User: The target is the rubrerythrin diiron-binding domain-containing protein from Sporolactobacillus, or possibly one domain of it. What site does this 70-residue minibinder face?

Target: MMDFGQAEFRQTPEQSAEGQMIERLGTSITSEYNAIHCYEVLMNEARTETEKRQIAEIRNDEVRHYHTFSALYHQLTGRTYSAHQTEMCPNTYPEGLRHAIESEQNAVDFYLESGDEAHNPHVRSIYYRIAKDEQQHAVWFLYFYTLNKF

Starting binder: QESNLTPEEKDAAKSGFGEYNERRFQEAVDAIYADPDISSDEAREAALKQAAESLTEEWNAILDEIRAQH

Predicted starting complex, target first:
Amino acid sequence: MMDFGQAEFRQTPEQSAEGQMIERLGTSITSEYNAIHCYEVLMNEARTETEKRQIAEIRNDEVRHYHTFSALYHQLTGRTYSAHQTEMCPNTYPEGLRHAIESEQNAVDFYLESGDEAHNPHVRSIYYRIAKDEQQHAVWFLYFYTLNKF
Amino acid sequence: QESNLTPEEKDAAKSGFGEYNERRFQEAVDAIYADPDISSDEAREAALKQAAESLTEEWNAILDEIRAQH
């Protein structure tokens, strides 16, 4: 039974938008958390030092994104999001690269959508900037995938 | 305001980066392998890297035009 005095029956557009943004930030943090762990596996599978170093730089970007989204989440909720790994990391280089390509491409779409839904210009700007980073990552992984002639 | 993008490019950019990215990169790869002037492994690697860099610039320009329209 609903409690008296609760606003659960109706939400203002602002309350609903904030709730949606909090959910998007949690999803964003989880995606970055998965990338941090899976790209560590991937860089250790890399076939050349050049690929390993580039994948490590990409992973460093994901660490920065993770902290950026975590800070935004804390600003909105007063709480720290408790991230957990939700994906198995592939344990071969071809499978790892394909997974990275798909994960990065999905992240571009999700982050652009999240920026479009953001009412706060600061949050929107962050999502658009990070989406550009993820797009660059996706192209790097496509290049490595093609270069290795799988 | 009208962008310089084709209607297909606008729809692809709005509907999904992954489909656009994979298609455009594969088109570049196909063109590189079909080019008789690109015949060594070293030349192919250089061309592939250039294609990846060009695709990044292409997508950024698409995003900038779409976001400029609100």

Model: A largely helical surface that mixes charged and polar residues, such as R98, Q105 and K132, with a more hydrophobic stretch around V139, L142 and Y143. The binder meets it mainly through helices 2 and 3. All structures and outcomes here are computed predictions, not measurements. Residues numbered up to 70 are the binder's, and higher numbers are the target's. Each step is compared with the parent sequence, the best design so far.

User: What do N21→F, E45→W, L55→M and T56→Y do together?

Model: The variant ranks far worse. In the parent, N21 on helix 2 hydrogen-bonds to target Q105. On helix 3, E45 rests against L147 and L55 against V139, while T56 grazes Q135, Q136 and V139. The larger replacements may crowd the interface, but the variant has no reliable placement to show this.

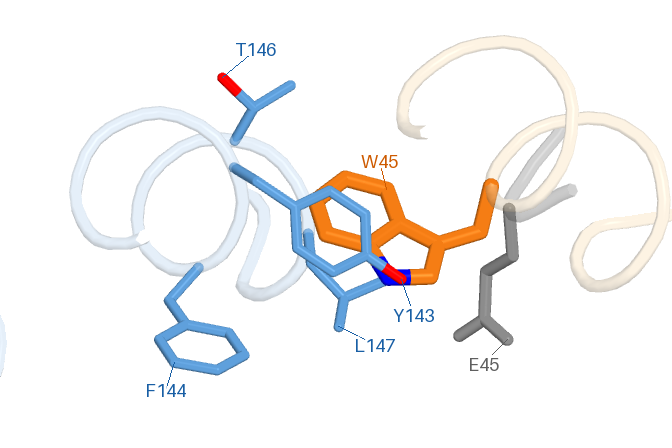
E45→W, laid onto the parent's pose near target Y143, T146 and L147, with the old side chain gray, the new one orange and target residues blue. Here and below, any dashes link polar atoms that lie close in one sampled model; the text counts only contacts that most of the models share.

User: And A13→L, in helix 1?

Model: It is far less likely to bind, by the model. A13 has no steady target contact, and the leucine variant cannot be placed with confidence, so contacts don't explain the drop. Leucine may simply need too much room.

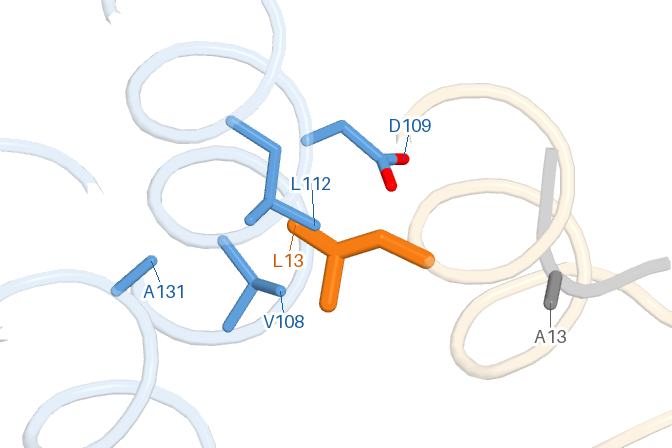
A13→L, laid onto the parent's pose near target V108, D109, L112 and A131.

User: What about D41→Q, in helix 3?

Model: That ranks worse. D41 forms a salt bridge with target K149, which neutral glutamine only brushes, and binder F17 also loses its packing against Q105. The missing charge pair is a plausible cause.

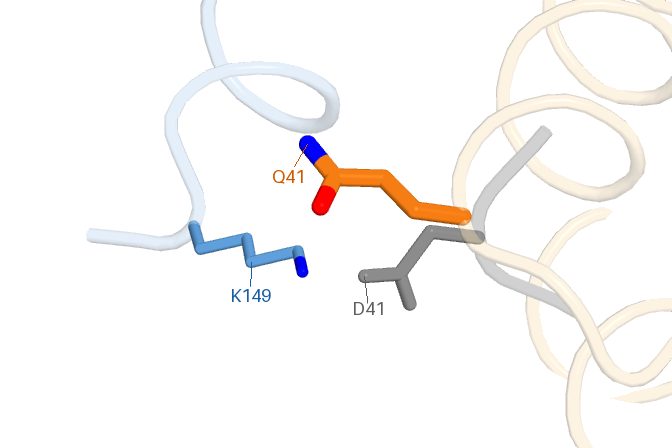
D41→Q beside target K149.

User: How do F17→M, F25→M, E45→W and L48→K fare?

Model: They rank far worse. On helix 2, F17 lies against target Q105, V108, Q135 and A138, and F25 against L142, Y143 and T146. From helix 3, L48 also meets Y143 and T146, and E45 meets L147. No dependable pose emerges afterward. Removing aromatic rings and adding charge probably suits this patch poorly, though no mutation is isolated.

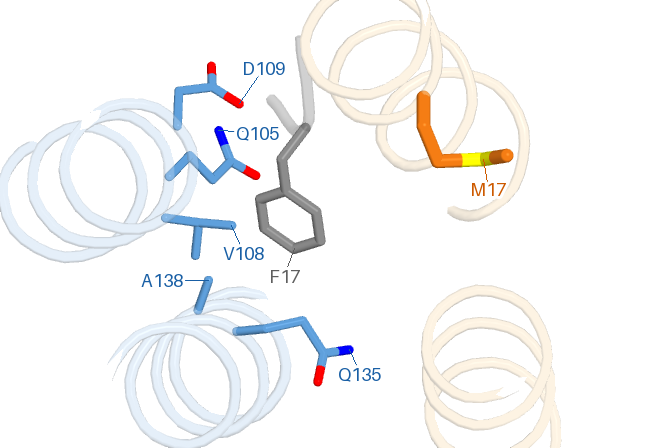
F17→M, laid onto the parent's pose near target Q105, V108, D109, Q135 and A138.

User: What happens with G18→T, K49→M, A52→F and W59→A?

Model: By the model, binding becomes far less likely. G18 skims target Q105 and D109, and A52 skims V139 and Y143, while K49 leans on Y143 and W59 on Q135. The variant's position is uncertain. Added bulk at the small residues could be responsible, as could losing the lysine or tryptophan.

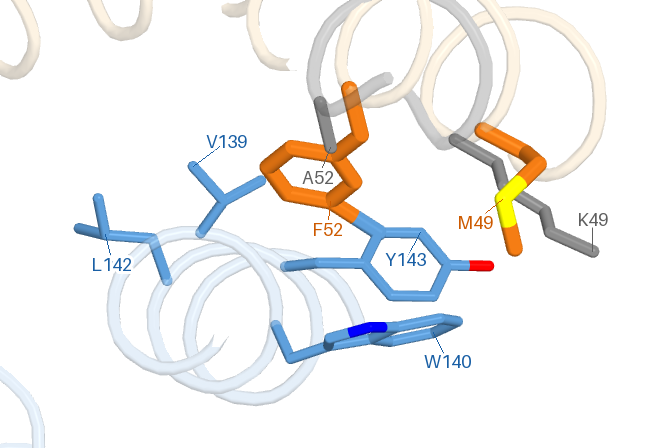
A52→F and K49→M with target V139, W140, L142 and Y143.

User: And E22→Q, in helix 2?

Model: It ranks far worse. E22 makes a salt bridge with target R98 and both hydrogen-bonds to and packs against Q105; the variant has no trustworthy pose. Glutamine is similar in size and can still hydrogen-bond, which suggests that the negative charge is what matters.

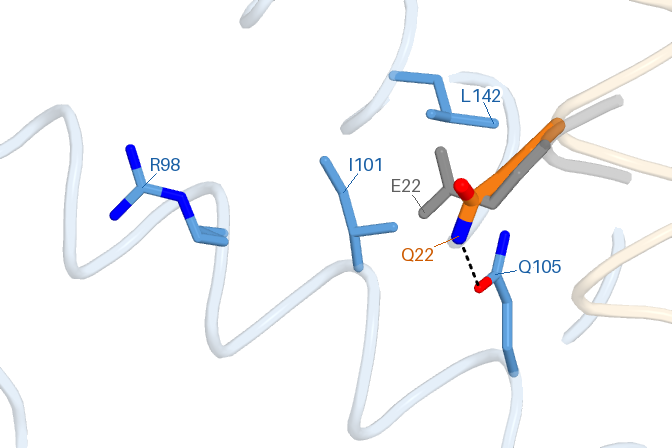
E22→Q with target R98, I101, Q105 and L142.

User: What does K49→V do in helix 3?

Model: The design is far less likely to bind, by the model. K49 lies against target Y143, and with valine no clear binding arrangement is found. Lysine's long chain can cover an aromatic ring, whereas valine may fall short and is also less suited to a helix.

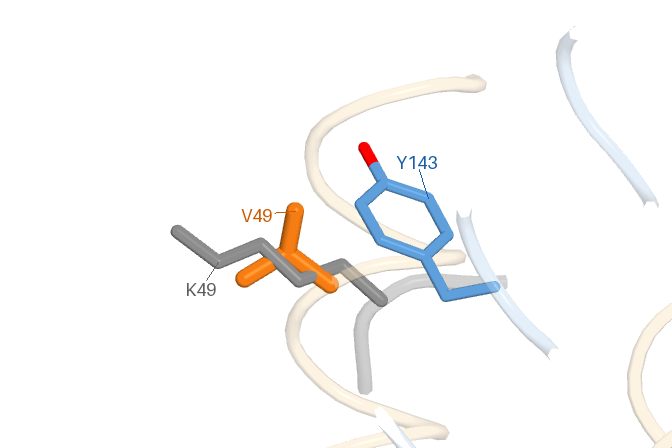
K49→V beside target Y143.

User: And A52→R, a turn further along?

Model: This ranks far worse. A52 lightly touches target V139 and Y143, and the arginine variant cannot be reliably positioned. A long, charged side chain probably fits badly so close to these hydrophobic groups.

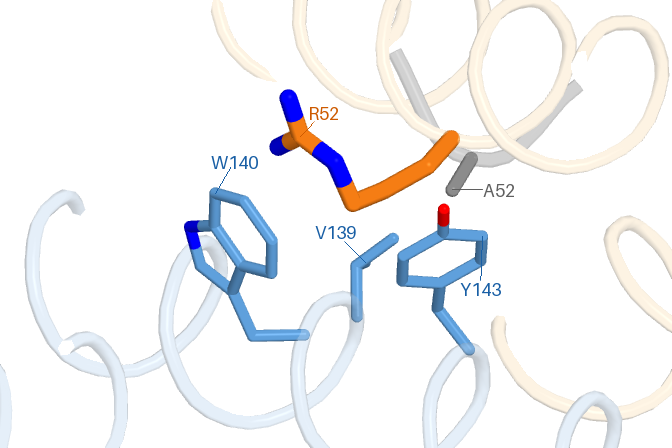
A52→R with target V139, W140 and Y143.

User: What about E45→W, K49→Y, L55→V and R67→L?

Model: Together they rank far worse. The original residues, all on helix 3, rest against target L147, Y143, V139 and Y128, respectively. Without a credible new pose the cause stays open, but making this face more hydrophobic is evidently not enough.

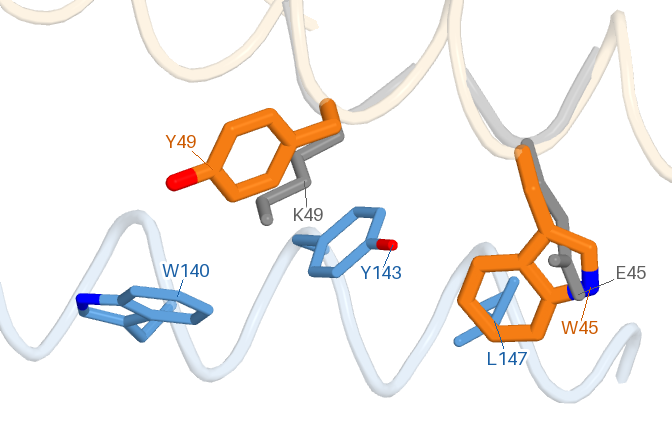
E45→W and K49→Y, laid onto the parent's pose near target W140, Y143 and L147.

User: How does E45→P fare?

Model: By the model, it is far less likely to bind. E45 sits against target L147, and the variant has no settled placement. Proline lacks the backbone hydrogen that a helix uses for bonding, so it may distort helix 3. The starting design is still the parent sequence.

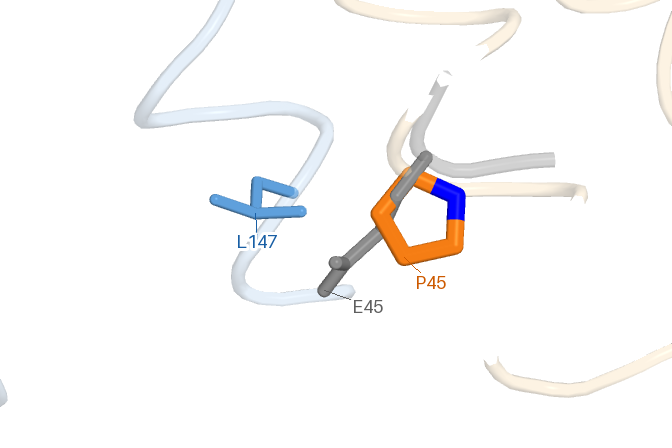
E45→P beside target L147.

User: And R67→A, near the end of helix 3?

Model: It ranks far better and becomes the parent sequence. Alanine packs against target Y128, as arginine does. Elsewhere, binder A52 now packs against Y143, and N60 against K132. Shedding a long, charged side chain may let the whole helix seat more closely.

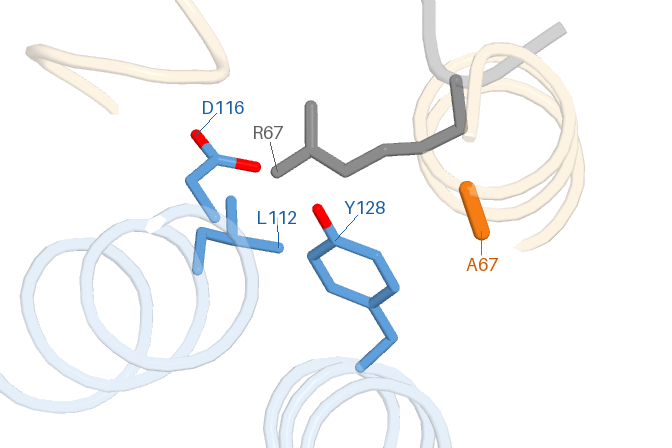
R67→A with target L112, D116 and Y128.

User: What do S15→K, G18→Y, A52→M and N60→D do to that parent?

Model: The result ranks far worse. Loop position 15 loses its faint touch on target D109, while Y18 packs against Q105, which glycine only grazes. M52 extends from Y143 to V139 and W140. D60 stays against K132, but the hydrogen bond at that position moves from Q135 to Q136. These contacts don't readily explain the drop, and they show that more packing need not mean a better design.

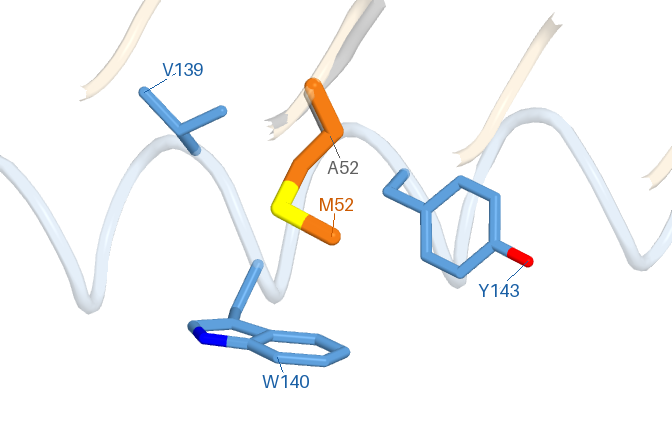
A52→M with target V139, W140 and Y143.

User: What about K14→E, in helix 1?

Model: Binding is far less likely, by the model. In this parent, K14 forms a salt bridge with target D116, whereas glutamate finds no steady partner. Binder E22 also loses its packing against Q105, and N60 its hydrogen bond to Q135. Repulsion from D116 may shift the binder.

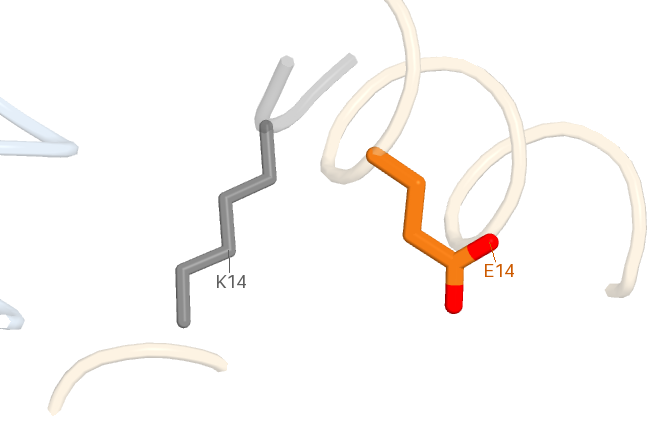
K14→E, with the old binder laid onto the new pose and no target residue close enough to draw.

User: And K14→D, F25→E, E45→V and H70→Y?

Model: That set ranks far worse. In the parent, K14 pairs with target D116, F25 covers L142 and Y143, and E45 meets L147. The terminal H70 hydrogen-bonds to D116 and Y128 and rests against R124 and Y128. The new contacts are uncertain, but acids facing D116 and the hydrophobic patch are both plausible liabilities.

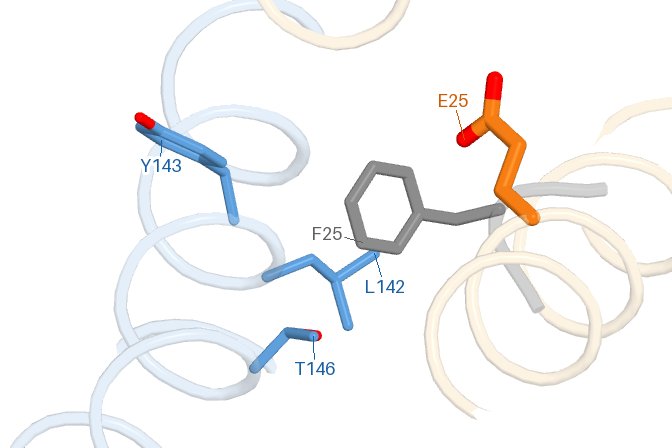
F25→E, laid onto the parent's pose near target L142, Y143 and T146.

User: How do K14→V, G18→A, N21→L and E22→L fare?

Model: The variant is far less likely to bind, by the model, and has no convincing pose. Nonpolar side chains cannot reproduce the salt bridges from K14 to target D116 and from E22 to R98, or the hydrogen bonds from N21 and E22 to Q105, which G18 also skims. The result fits E22→Q, though it cannot be assigned to position 22 alone.

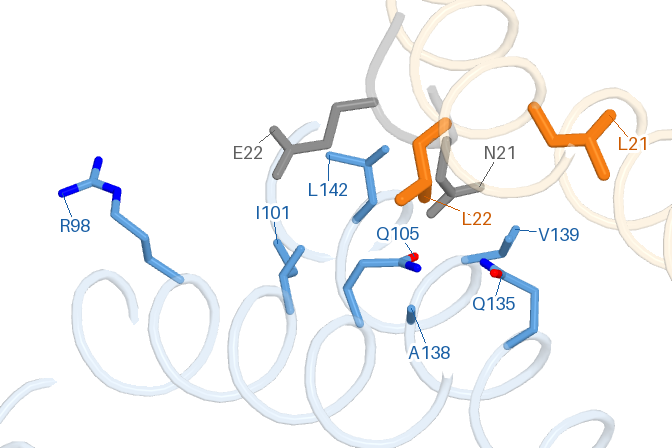
E22→L and N21→L with target residues including R98, Q105, Q135 and L142.

User: What does T56→I do in helix 3?

Model: It ranks better and joins R67→A in the parent sequence. T56 packs against target Q136. Isoleucine keeps that contact, adds V139 and W140, and shows a backbone hydrogen bond with Q135. A modestly larger, nonpolar side chain probably matches those hydrophobic neighbours better than threonine's hydroxyl does.

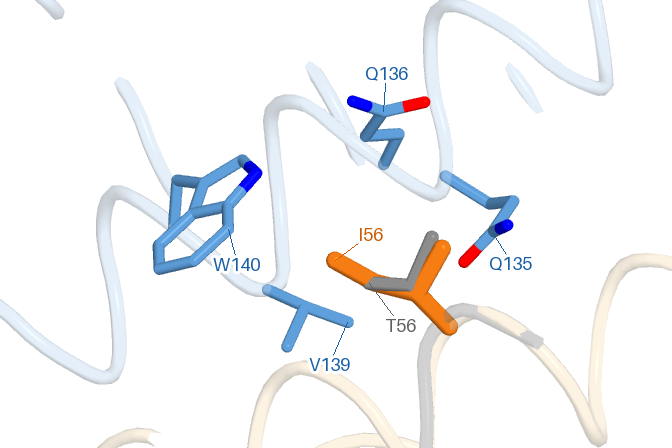
T56→I with target Q135, Q136, V139 and W140.

User: And G16→N, I66→Y, Q69→E and H70→Q?

Model: This variant is more likely to bind, by the model, and all four mutations are kept. Where I66 lies against target Y128, Y66 packs against D116 and hydrogen-bonds to it. Q70 still rests on Y128 but lacks histidine's hydrogen bonds and its contact with R124. N16 only brushes D109, where glycine has a backbone hydrogen bond, and position 69 has no steady contact either way.

Elsewhere, binder F25 gains packing against T146, while the salt bridges from K14 to D116 and from D41 to K149 disappear. Tyrosine may compensate as D116's new partner, but no single mutation can be credited.

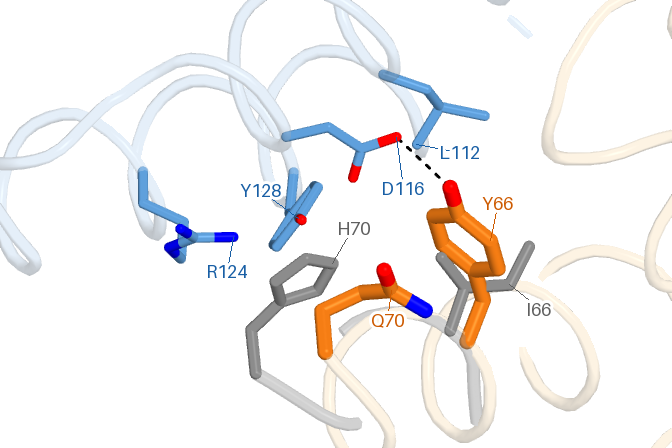
H70→Q and I66→Y with target L112, D116, R124 and Y128.

User: Which design is best overall?

Model: The one carrying G16→N, T56→I, I66→Y, R67→A, Q69→E and H70→Q, which ranks far better than the start and has a confidently predicted interface.

Its sequence: QESNLTPEEKDAAKSNFGEYNERRFQEAVDAIYADPDISSDEAREAALKQAAESLIEEWNAILDEYAAEQ

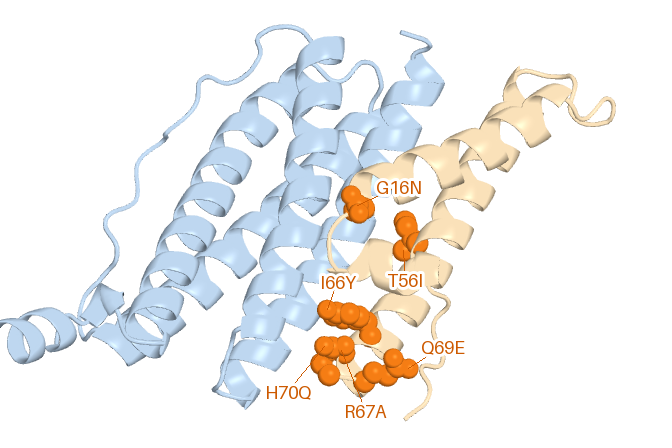
The whole final complex, with the target pale blue, the binder pale orange and side chains that differ from the start as orange spheres.

User: What does this target want from a binder?

Model: The predictions favor hydrophobic packing bordered by matched polar groups. On binder helix 2, that means aromatic F17 against target V108 and Q135, aromatic F25 against L142, Y143 and T146, a hydrogen-bonding residue at 21 for Q105, and an acid at 22 for R98. Of these, only position 22 is tested alone.

On helix 3, they favor lysine's long chain at 49 and a small residue at 52, both against target Y143, a medium hydrophobe at 56 for V139 and W140, and alanine over arginine at 67 beside Y128. Binder E45, L48, L55, W59 and L63 extend the packing, while N60, D64 and Y66 offer polar partners to Q135, K132 and D116.

They disfavor neutralizing E22, added bulk at 13 or 52, proline at 45 and valine at 49. An acid at 14 and glutamine at 41 also rank worse, the former by far, although the best design keeps K14 and D41 without their salt bridges.